# Minibinder design against a Sphingomonas YbjN domain-containing protein

The target was a YbjN domain-containing protein from Sphingomonas.

Target sequence: MPRWSWLGAALLLGCAGAASAKDSQPCAKDMICASAPTTVGGAMIMAGYQGLIDTDGEGDPMIVSSAAGYKFYVYFYDCEQHKECASLQFSMRLTPSAPRDLTFVNKWNSEKRFAQMALTKEGDLRLTHDVSTIGGINRANFTDMVEWWSTMMGMLDTFMTANPPAAANATVPTPPVAKPKT

Starting minibinder: MSYGVFSEMDREELESFVREAFASLGGEYDDLVEELIEAFSDEELIEYLDAMAFLDREEKRKLGRRVLRIIEEDPDFAEEILEIVREIRAQ

A model of the two together, with the target as the first chain:
């Protein structure tokens, strides 16, 4: 009786646990999980932010909230049929009064944490912070993360003022050089 | 608005969020927090938590301290606390 080969096959099947985009595990007690959107919304409300659960244009859960005078969204990602979501993205979009360039964006990203900045093709600034909730996030960790996100949104006006648009700085035509005296 | 967030939770989850609402005030108040939980139905816990959505962090702390004092001082604390949270929600 080849017990070794049978046990080996059983171990391989047992180790084939899916590294899945979705989160099919129940959300553990007192944890925050994208797979249980009300845990996310409740934790945000307790932290001082709006946390009403809505849906995005794809049908996935979404939260609309605000911090430091800015509207932001919490998108739920890595879902299966709009459920069992495994990750969150904090997201905010700003149309600056004057265009910004990639040097401005790189300066923000090199100096700030918890809110990555990108230029959209329309010239808007988009700030995001992505978080995996596989295994659950404890409430203190989640609250601290939201507070960091809020802090970065609160720095945005000061940062834009201190780093004026490159077009405003760069493109005054140089007057012609005066003719040399003979 | 928090509508639908807490109303979909079971009792154990509601109790967990109520305990969290008082956590920043210190663990010496845990017995009073359990008195509040014991006195409130599921619906009344939902009312308390829904009112939190109308408050900023400092206002939440002020409410929490006020509620703890009421529990200590008033044998009919449940009715008094519910009136306060219903007023907050009526704003």
């Amino acid at each position: 009786m080849p017990r070794w080969s049978w046990l080996g096959a059983a171990l391989l099947l047992g180790c084939a646990g899916a590294a899945s985009a979705k989160d099919s595990q129940p959300c553990a007690k007192d944890m925050i999980c994208a797979s249980a959107p009300t845990t996310v919304g409740g934790a945000m409300i307790m932290a001082g932010y709006q946390g009403l659960i809505d849906t995005d244009g794809e049908g996935d859960p979404m939260i609309v909230s605000s911090a430091a005078g800015y509207k932001f969204y919490v998108y739920f990602y890595d879902c299966e049929q709009h459920k069992e979501c495994a990750s969150l993205q904090f997201s905010m979009r700003l149309t600056p009064s004057a265009p910004r360039d990639l040097t401005f964006v790189n300066k923000w990203n090199s100096e700030k944490r918890f809110a990555q900045m990108a230029l959209t093709k329309e010239g808007d600034l988009r700030l995001t912070h992505d978080v995996s909730t596989i295994g659950g996030i404890n409430r203190a960790n989640f609250t601290d993360m939201v507070e960091w996100w809020s802090t970065m949104m609160g720095m945005l006006d000061t940062f834009m003022t201190a780093n004026p648009p490159a077009a405003a700085n760069a493109t005054v035509p140089t007057p012609p050089v005066a003719k040399p005296k003979t | 608005m928090s509508y639908g967030v807490f109303s979909e939770m079971d009792r154990e989850e509601l109790e967990s969020f109520v305990r969290e609402a008082f956590a920043s005030l210190g663990g010496e108040y845990d017995d009073l927090v359990e008195e509040l939980i014991e006195a409130f139905s599921d619906e009344e816990l939902i009312e308390y938590l829904d009112a939190m959505a109308f408050l900023d962090r400092e206002e939440k702390r002020k409410l929490g301290r006020r509620v703890l004092r009421i529990i200590e001082e008033d044998p009919d604390f449940a009715e008094e606390i519910l009136e306060i949270v219903r007023e907050i929600r009526a704003q």

Every structure and binding outcome here came from a computer prediction, not from a measurement.

## The binder's N-terminal loop

Round 1 swapped the binder's Val5 to Arg, and computed binding went down sharply. Valine had rested against the target's Thr38, Gly41, Ile45 and Leu52, whereas the arginine variant could not be placed reliably. A long, charged side chain was probably a poor fit for this mostly nonpolar patch.

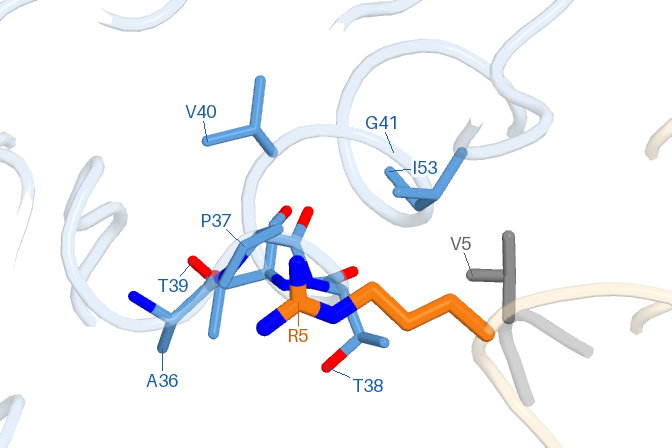
Val5 to Arg, overlaid on the earlier pose near target Thr38, Gly41 and Ile53, with the old side chain gray, the new one orange and target residues blue. Only one of the repeated predictions is pictured each time, with dashes for its possible hydrogen bonds; the text follows the consensus of the predictions, so the two can differ.

In round 2, Met9 to Phe scored above the starting design. Methionine had touched the target's Thr38, and the ring reached Thr39 as well, perhaps because a broad, rigid side chain covered the helix surface better. Elsewhere, binder Glu8 gained a hydrogen bond to Thr38, and binder Asp10 and Glu13 engaged target Lys29, although binder Ser16 lost its hydrogen bond to target Asp30. This became the working design.

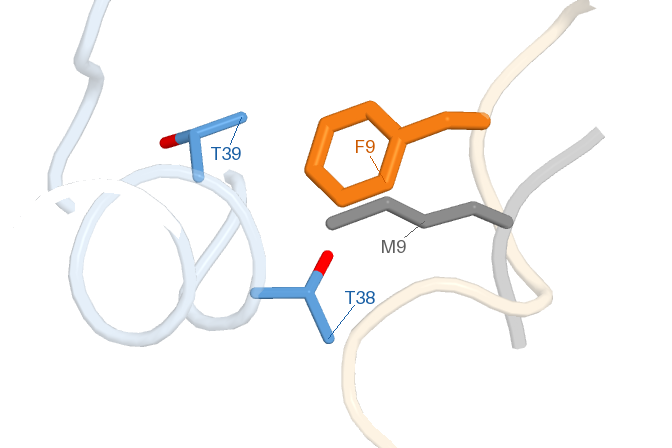
Met9 to Phe beside target Thr38 and Thr39.

Round 3, Phe6 to Gln, was strongly disfavored by the calculation. The ring had lain across the target's Gly42, Ile45 and Met46, and no dependable pose emerged without it. Glycine leaves room on a helix face for a flat ring, and a polar amide likely made a poor substitute there.

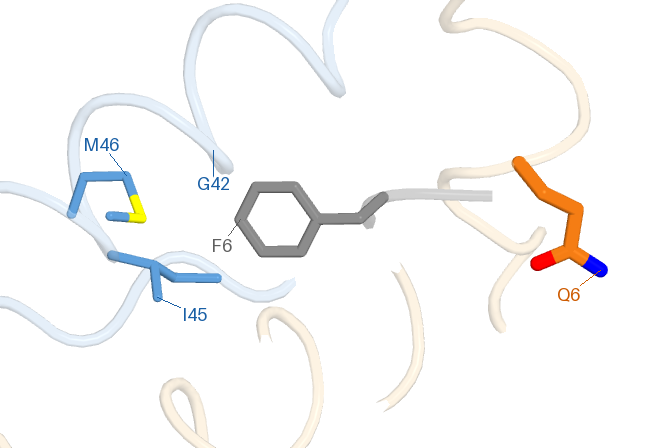
Phe6 to Gln, superimposed on the earlier pose at target Gly42, Ile45 and Met46.

## Helices 3 and 4 and the loop near target Thr38

Round 4 combined Glu59 to Gln with Lys60 to Met and was predicted to weaken binding greatly. Glu59 had no lasting contact, but Lys60 had leaned on the target's Ile45 and hydrogen-bonded to its backbone. Methionine cannot donate that bond, which may explain the uncertain pose, though neither swap was tested alone.

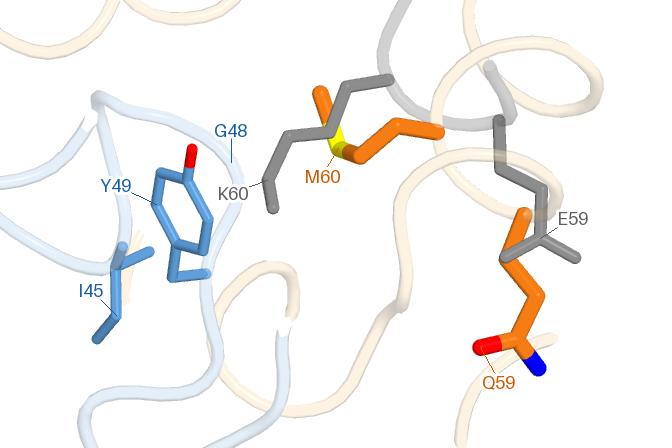
Lys60 to Met and Glu59 to Gln, with target Ile45, Gly48 and Tyr49.

Glu8 to Thr and Phe9 to Leu came together in round 5, which scored far below the working design. Glu8 had hydrogen-bonded to the target's Thr38, while Phe9 covered Thr38 and Thr39. The variant had no reliable placement. Both replacements had less reach, so either could have loosened the loop's hold.

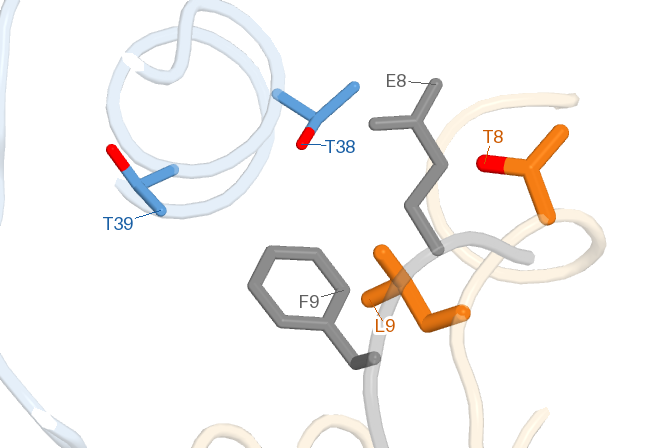
Phe9 to Leu and Glu8 to Thr near target Thr38 and Thr39.

With Ala53 to Phe in round 6, computed binding fell steeply. Alanine's methyl group had sat against the target's Ile45, and the model found no convincing arrangement with a ring in its place. The likely trouble was crowding, since extra hydrophobic surface helps only where it fits.

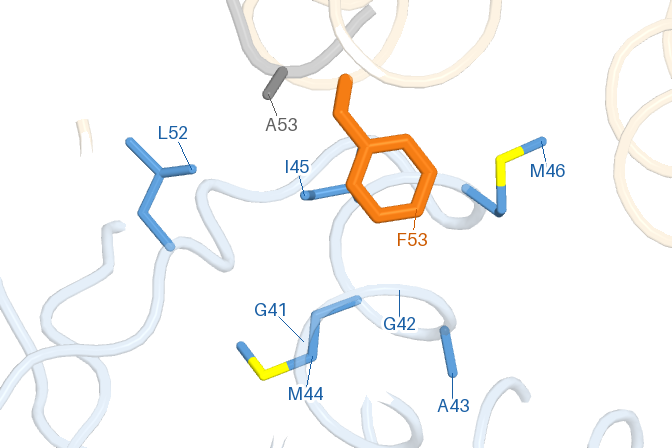
Ala53 to Phe, laid over the earlier pose near target Gly42, Ile45, Met46 and Leu52.

## Helices 1 and 3

Round 7 changed Glu13 to Gln and was strongly favored by the calculation. Glutamate had touched the target's Lys29 while holding its negative charge close to the target's Asp30. Glutamine kept the Lys29 contact and hydrogen-bonded to Asp30, apparently replacing a repulsion with an attraction at almost the same size.

The contacts shifted further away too. Binder Val5 moved from target Leu52 to Ile53, binder Met52 met target Ile45, and binder Ala53 formed a backbone hydrogen bond with target Gly51. Binder Glu8 no longer nestled against Thr38, and Phe9 lost Thr39. The swap was carried forward.

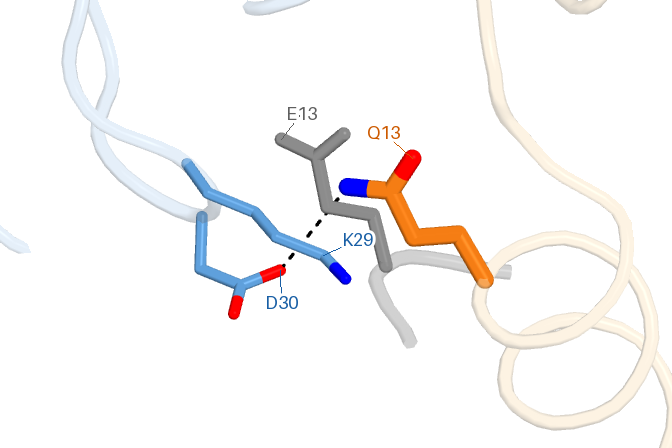
Glu13 to Gln next to target Lys29 and Asp30.

Round 8 paired Phe54 to Tyr with Lys62 to Glu, and computed binding went up. Like phenylalanine, tyrosine lay against the target's Leu52 and made a backbone hydrogen bond to the target's Gln50. Position 62 had no persistent contact before or after. The contacts therefore did not explain the gain, and neither swap could be credited alone. Both joined the working design.

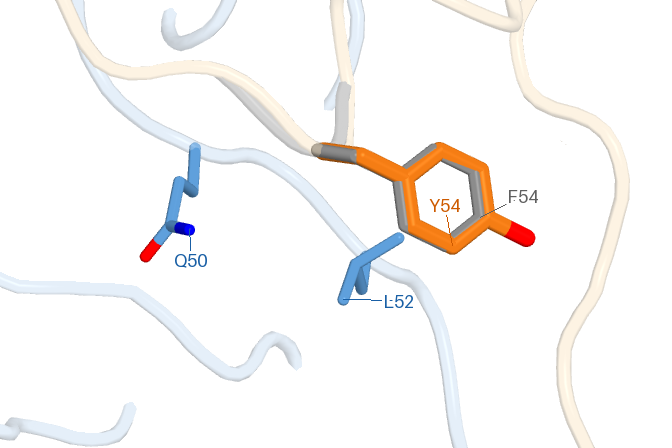
Phe54 to Tyr with target Gln50 and Leu52.

## The N-terminal loop and the helices around it

Met1 to Trp, in round 9, left computed binding essentially unchanged. Methionine had only grazed the target's Ile53 and Thr55, and tryptophan found no regular partner, suggesting that this chain end contributed little. The working design kept Met1.

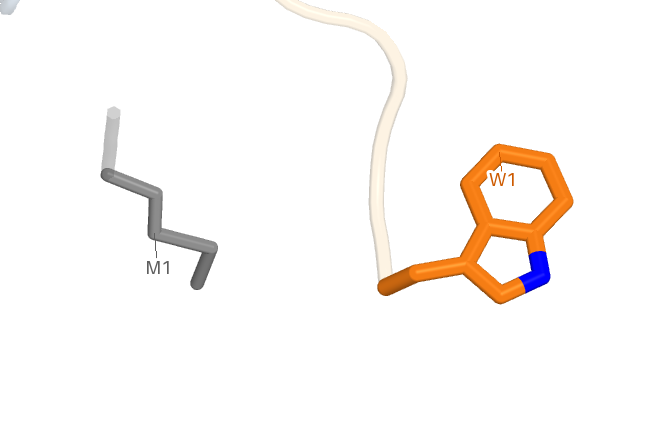
Met1 to Trp, with the old binder laid onto the new pose and no target residue near enough to draw.

Round 10 made two swaps, Gly4 to Val and Phe17 to Leu, and scored well below the working design. Position 4 still just brushed the target's Thr38, and leucine still met the target's Met46, but binder Glu8 lost its hydrogen bond to Thr38. Valine may have restricted the loop's backbone, or leucine may have covered Met46 less fully. The round could not separate these possibilities.

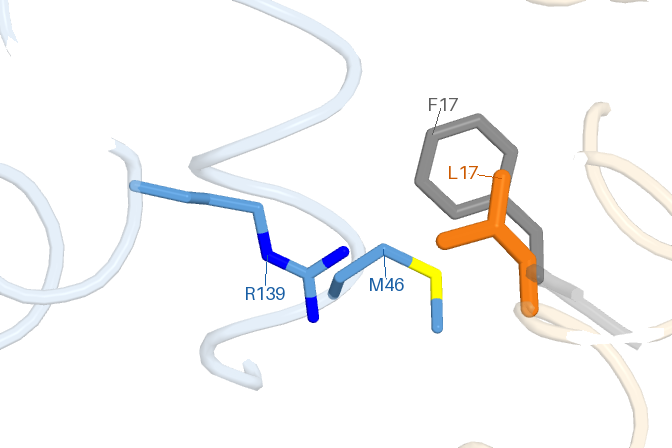
Phe17 to Leu near target Met46 and Arg139.

In round 11, Phe6 to Leu plus Tyr54 to Lys was predicted to weaken binding severely. The rings had covered the target's Gly42, Ile45 and Met46 from position 6 and the target's Leu52 from position 54. With both gone, the model could not settle on a pose. This agreed with round 3 in suggesting a need for Phe6, but the lysine could also have been responsible.

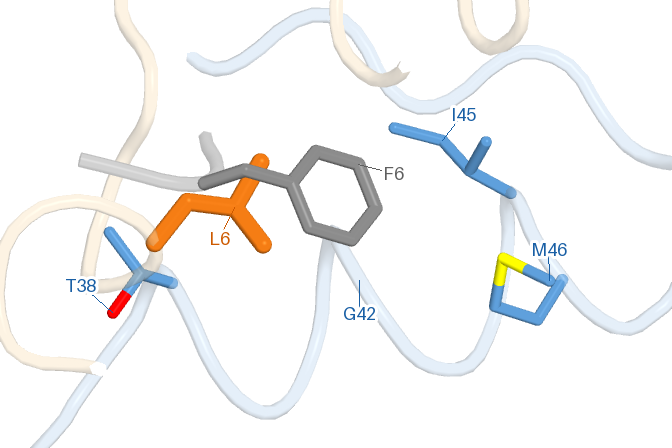
Phe6 to Leu, overlaid on the earlier pose among target Thr38, Gly42, Ile45 and Met46.

The calculation heavily disfavored round 12, Ser2 to Trp with Ala53 to Trp. Ser2 had no stable contact, whereas Ala53 had touched the target's Ile45 and bonded backbone to backbone with the target's Gly51. No trustworthy complex was predicted. Crowding at binder position 53 would account for both this round and round 6, though an effect of Trp2 remained possible.

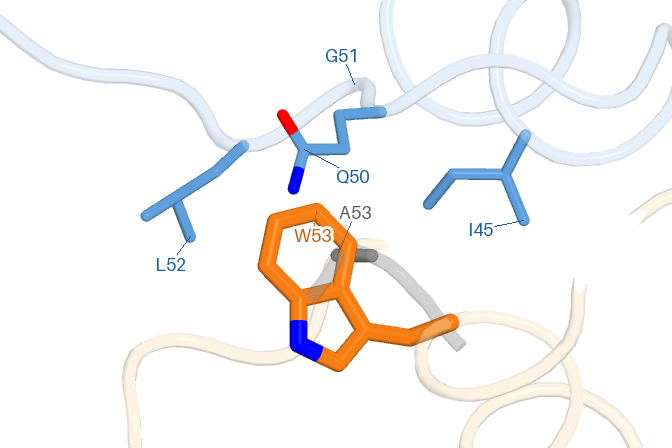
Ala53 to Trp with target Ile45, Gln50, Gly51 and Leu52.

Round 13 brought Phe9 to Leu together with Glu20 to Gln, and computed binding dropped a long way. Phe9 had rested on the target's Thr38, while Glu20 touched the target's Met46 and formed a salt bridge with its Arg139. The variant's position on the target was uncertain. Unlike the swap in round 7, this amide removed a charge that had an opposite partner, but the smaller side chain at position 9 may also have mattered.

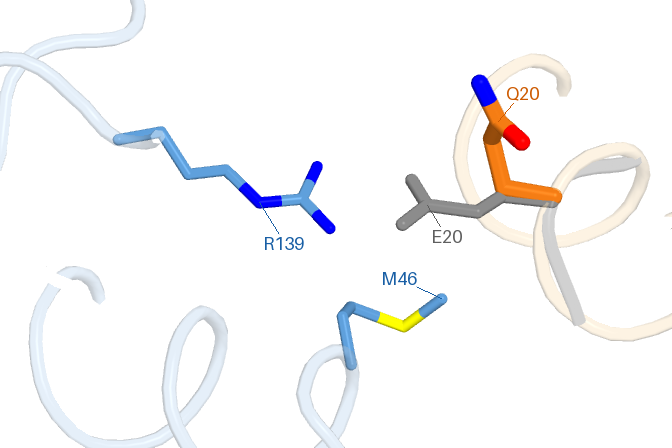
Glu20 to Gln, superimposed on the earlier pose beside target Met46 and Arg139.

Phe9 to Arg with Asp56 to Glu, in round 14, also scored far below the working design. Asp56 had only skimmed the target's Gly48 and Gln50, so the loss of Phe9 against Thr38 seemed the likelier cause, especially as it put a positive charge near the target's Lys29. That remained an inference, since the swaps came together and yielded no credible pose.

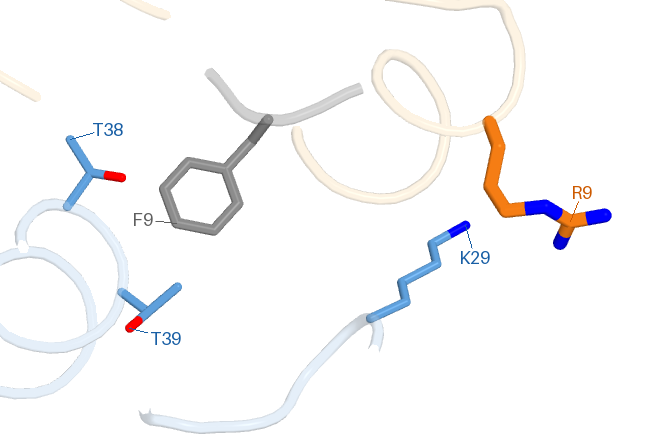
Phe9 to Arg, laid over the earlier pose near target Lys29, Thr38 and Thr39.

## Polar contacts of helices 4 and 1

Round 15, Arg57 to Asn, was predicted to weaken binding. Asparagine kept both the side-by-side contact and the backbone hydrogen bond with the target's Gly48. It lost arginine's salt bridge to the target's Glu147 and its hydrogen bond to the backbone of the target's Ala47. Length and positive charge both appeared useful here.

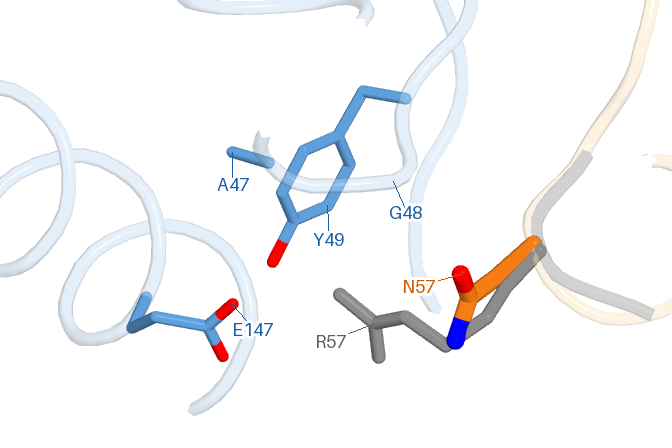
Arg57 to Asn with target Ala47, Gly48, Tyr49 and Glu147.

For Lys60 to Arg in round 16, computed binding went down. Lysine had lain along the target's Ile45 and Gly48 and hydrogen-bonded to the backbone of the target's Tyr49. Arginine kept all of this and added a bond to the Ile45 backbone. However, binder Val5 lost target Ile53, and binder Ala53 and Tyr54 lost their backbone bonds to target Gly51 and Gln50. The bulkier head group may have nudged the binder out of register, costing more than it added.

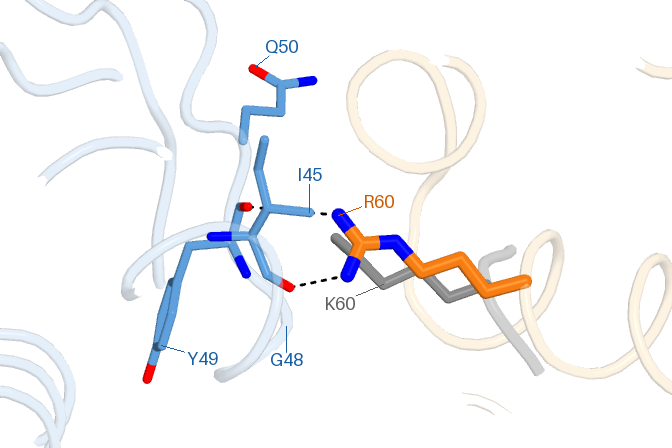
Lys60 to Arg among target Ile45, Gly48, Tyr49 and Gln50.

Round 17 swapped Gln13 to Met and was strongly disfavored by the calculation. Methionine touched the target's Lys29 and Asp30, but the hydrogen bond to Asp30 was gone. Binder Glu8, Phe9 and Phe17 gained contact with target Thr38, Thr39 and Arg139, respectively, while Val5, Ala53 and Tyr54 lost the same contacts as in round 16. Neither methionine nor glutamate would normally donate a hydrogen bond to Asp30, which probably explained why glutamine scored above both.

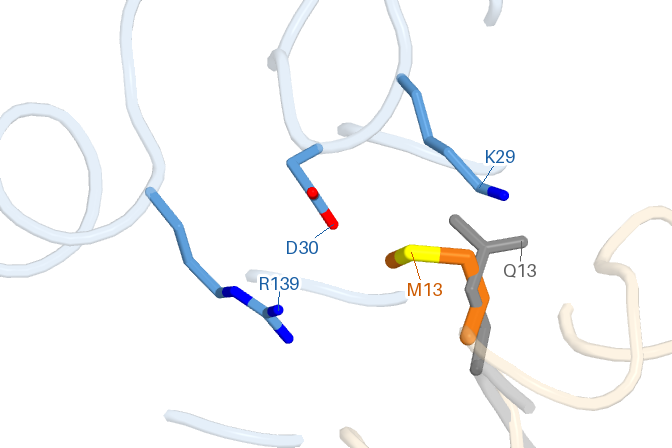
Gln13 to Met near target Lys29, Asp30 and Arg139.

## What this target wants from a binder

The best design was the one from round 8, carrying Met9 to Phe, Glu13 to Gln, Phe54 to Tyr and Lys62 to Glu. It scored far above the start, and its interface was predicted with confidence.

Best design: MSYGVFSEFDREQLESFVREAFASLGGEYDDLVEELIEAFSDEELIEYLDAMAYLDREEKRELGRRVLRIIEEDPDFAEEILEIVREIRAQ

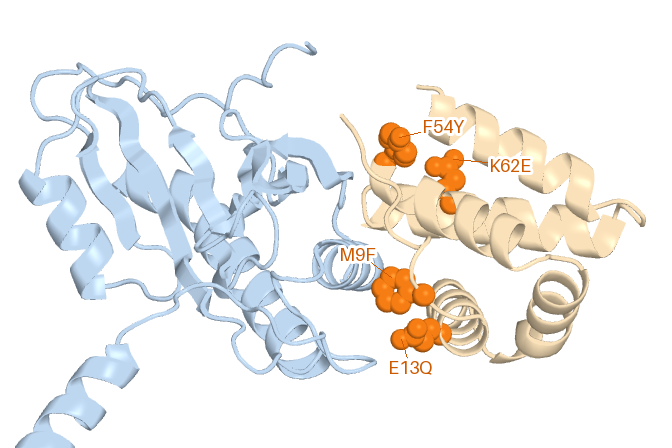
The whole final complex, with the target pale blue, the binder pale orange and side chains that differ from the start as orange spheres.

The predictions favored close-fitting nonpolar cover for the target helix running from Thr38 to Met46. On the binder, that meant valine at 5, phenylalanine at 6 and 9, and a small residue such as alanine at 53. Phe17 against target Met46 and a ring at 54 against target Leu52 belonged to the same pattern, though both were changed only in paired swaps.

Around that patch, the predictions favored matched polar partners: a neutral hydrogen-bond donor at binder position 13 for target Asp30, arginine at 57 for target Glu147, and lysine at 60 for the target backbone near Tyr49. The best design also kept Glu8 at target Thr38, Asp10 and Glu12 at target Lys29, and Glu20 at target Arg139, although none was tested alone.

By these calculations, the things to avoid were a charged or polar side chain in place of Val5 or Phe6, bulk at binder position 53, and a negative charge beside target Asp30. New contacts also did not pay off in the variants that lost the backbone hydrogen bonds to the target's Gln50 and Gly51.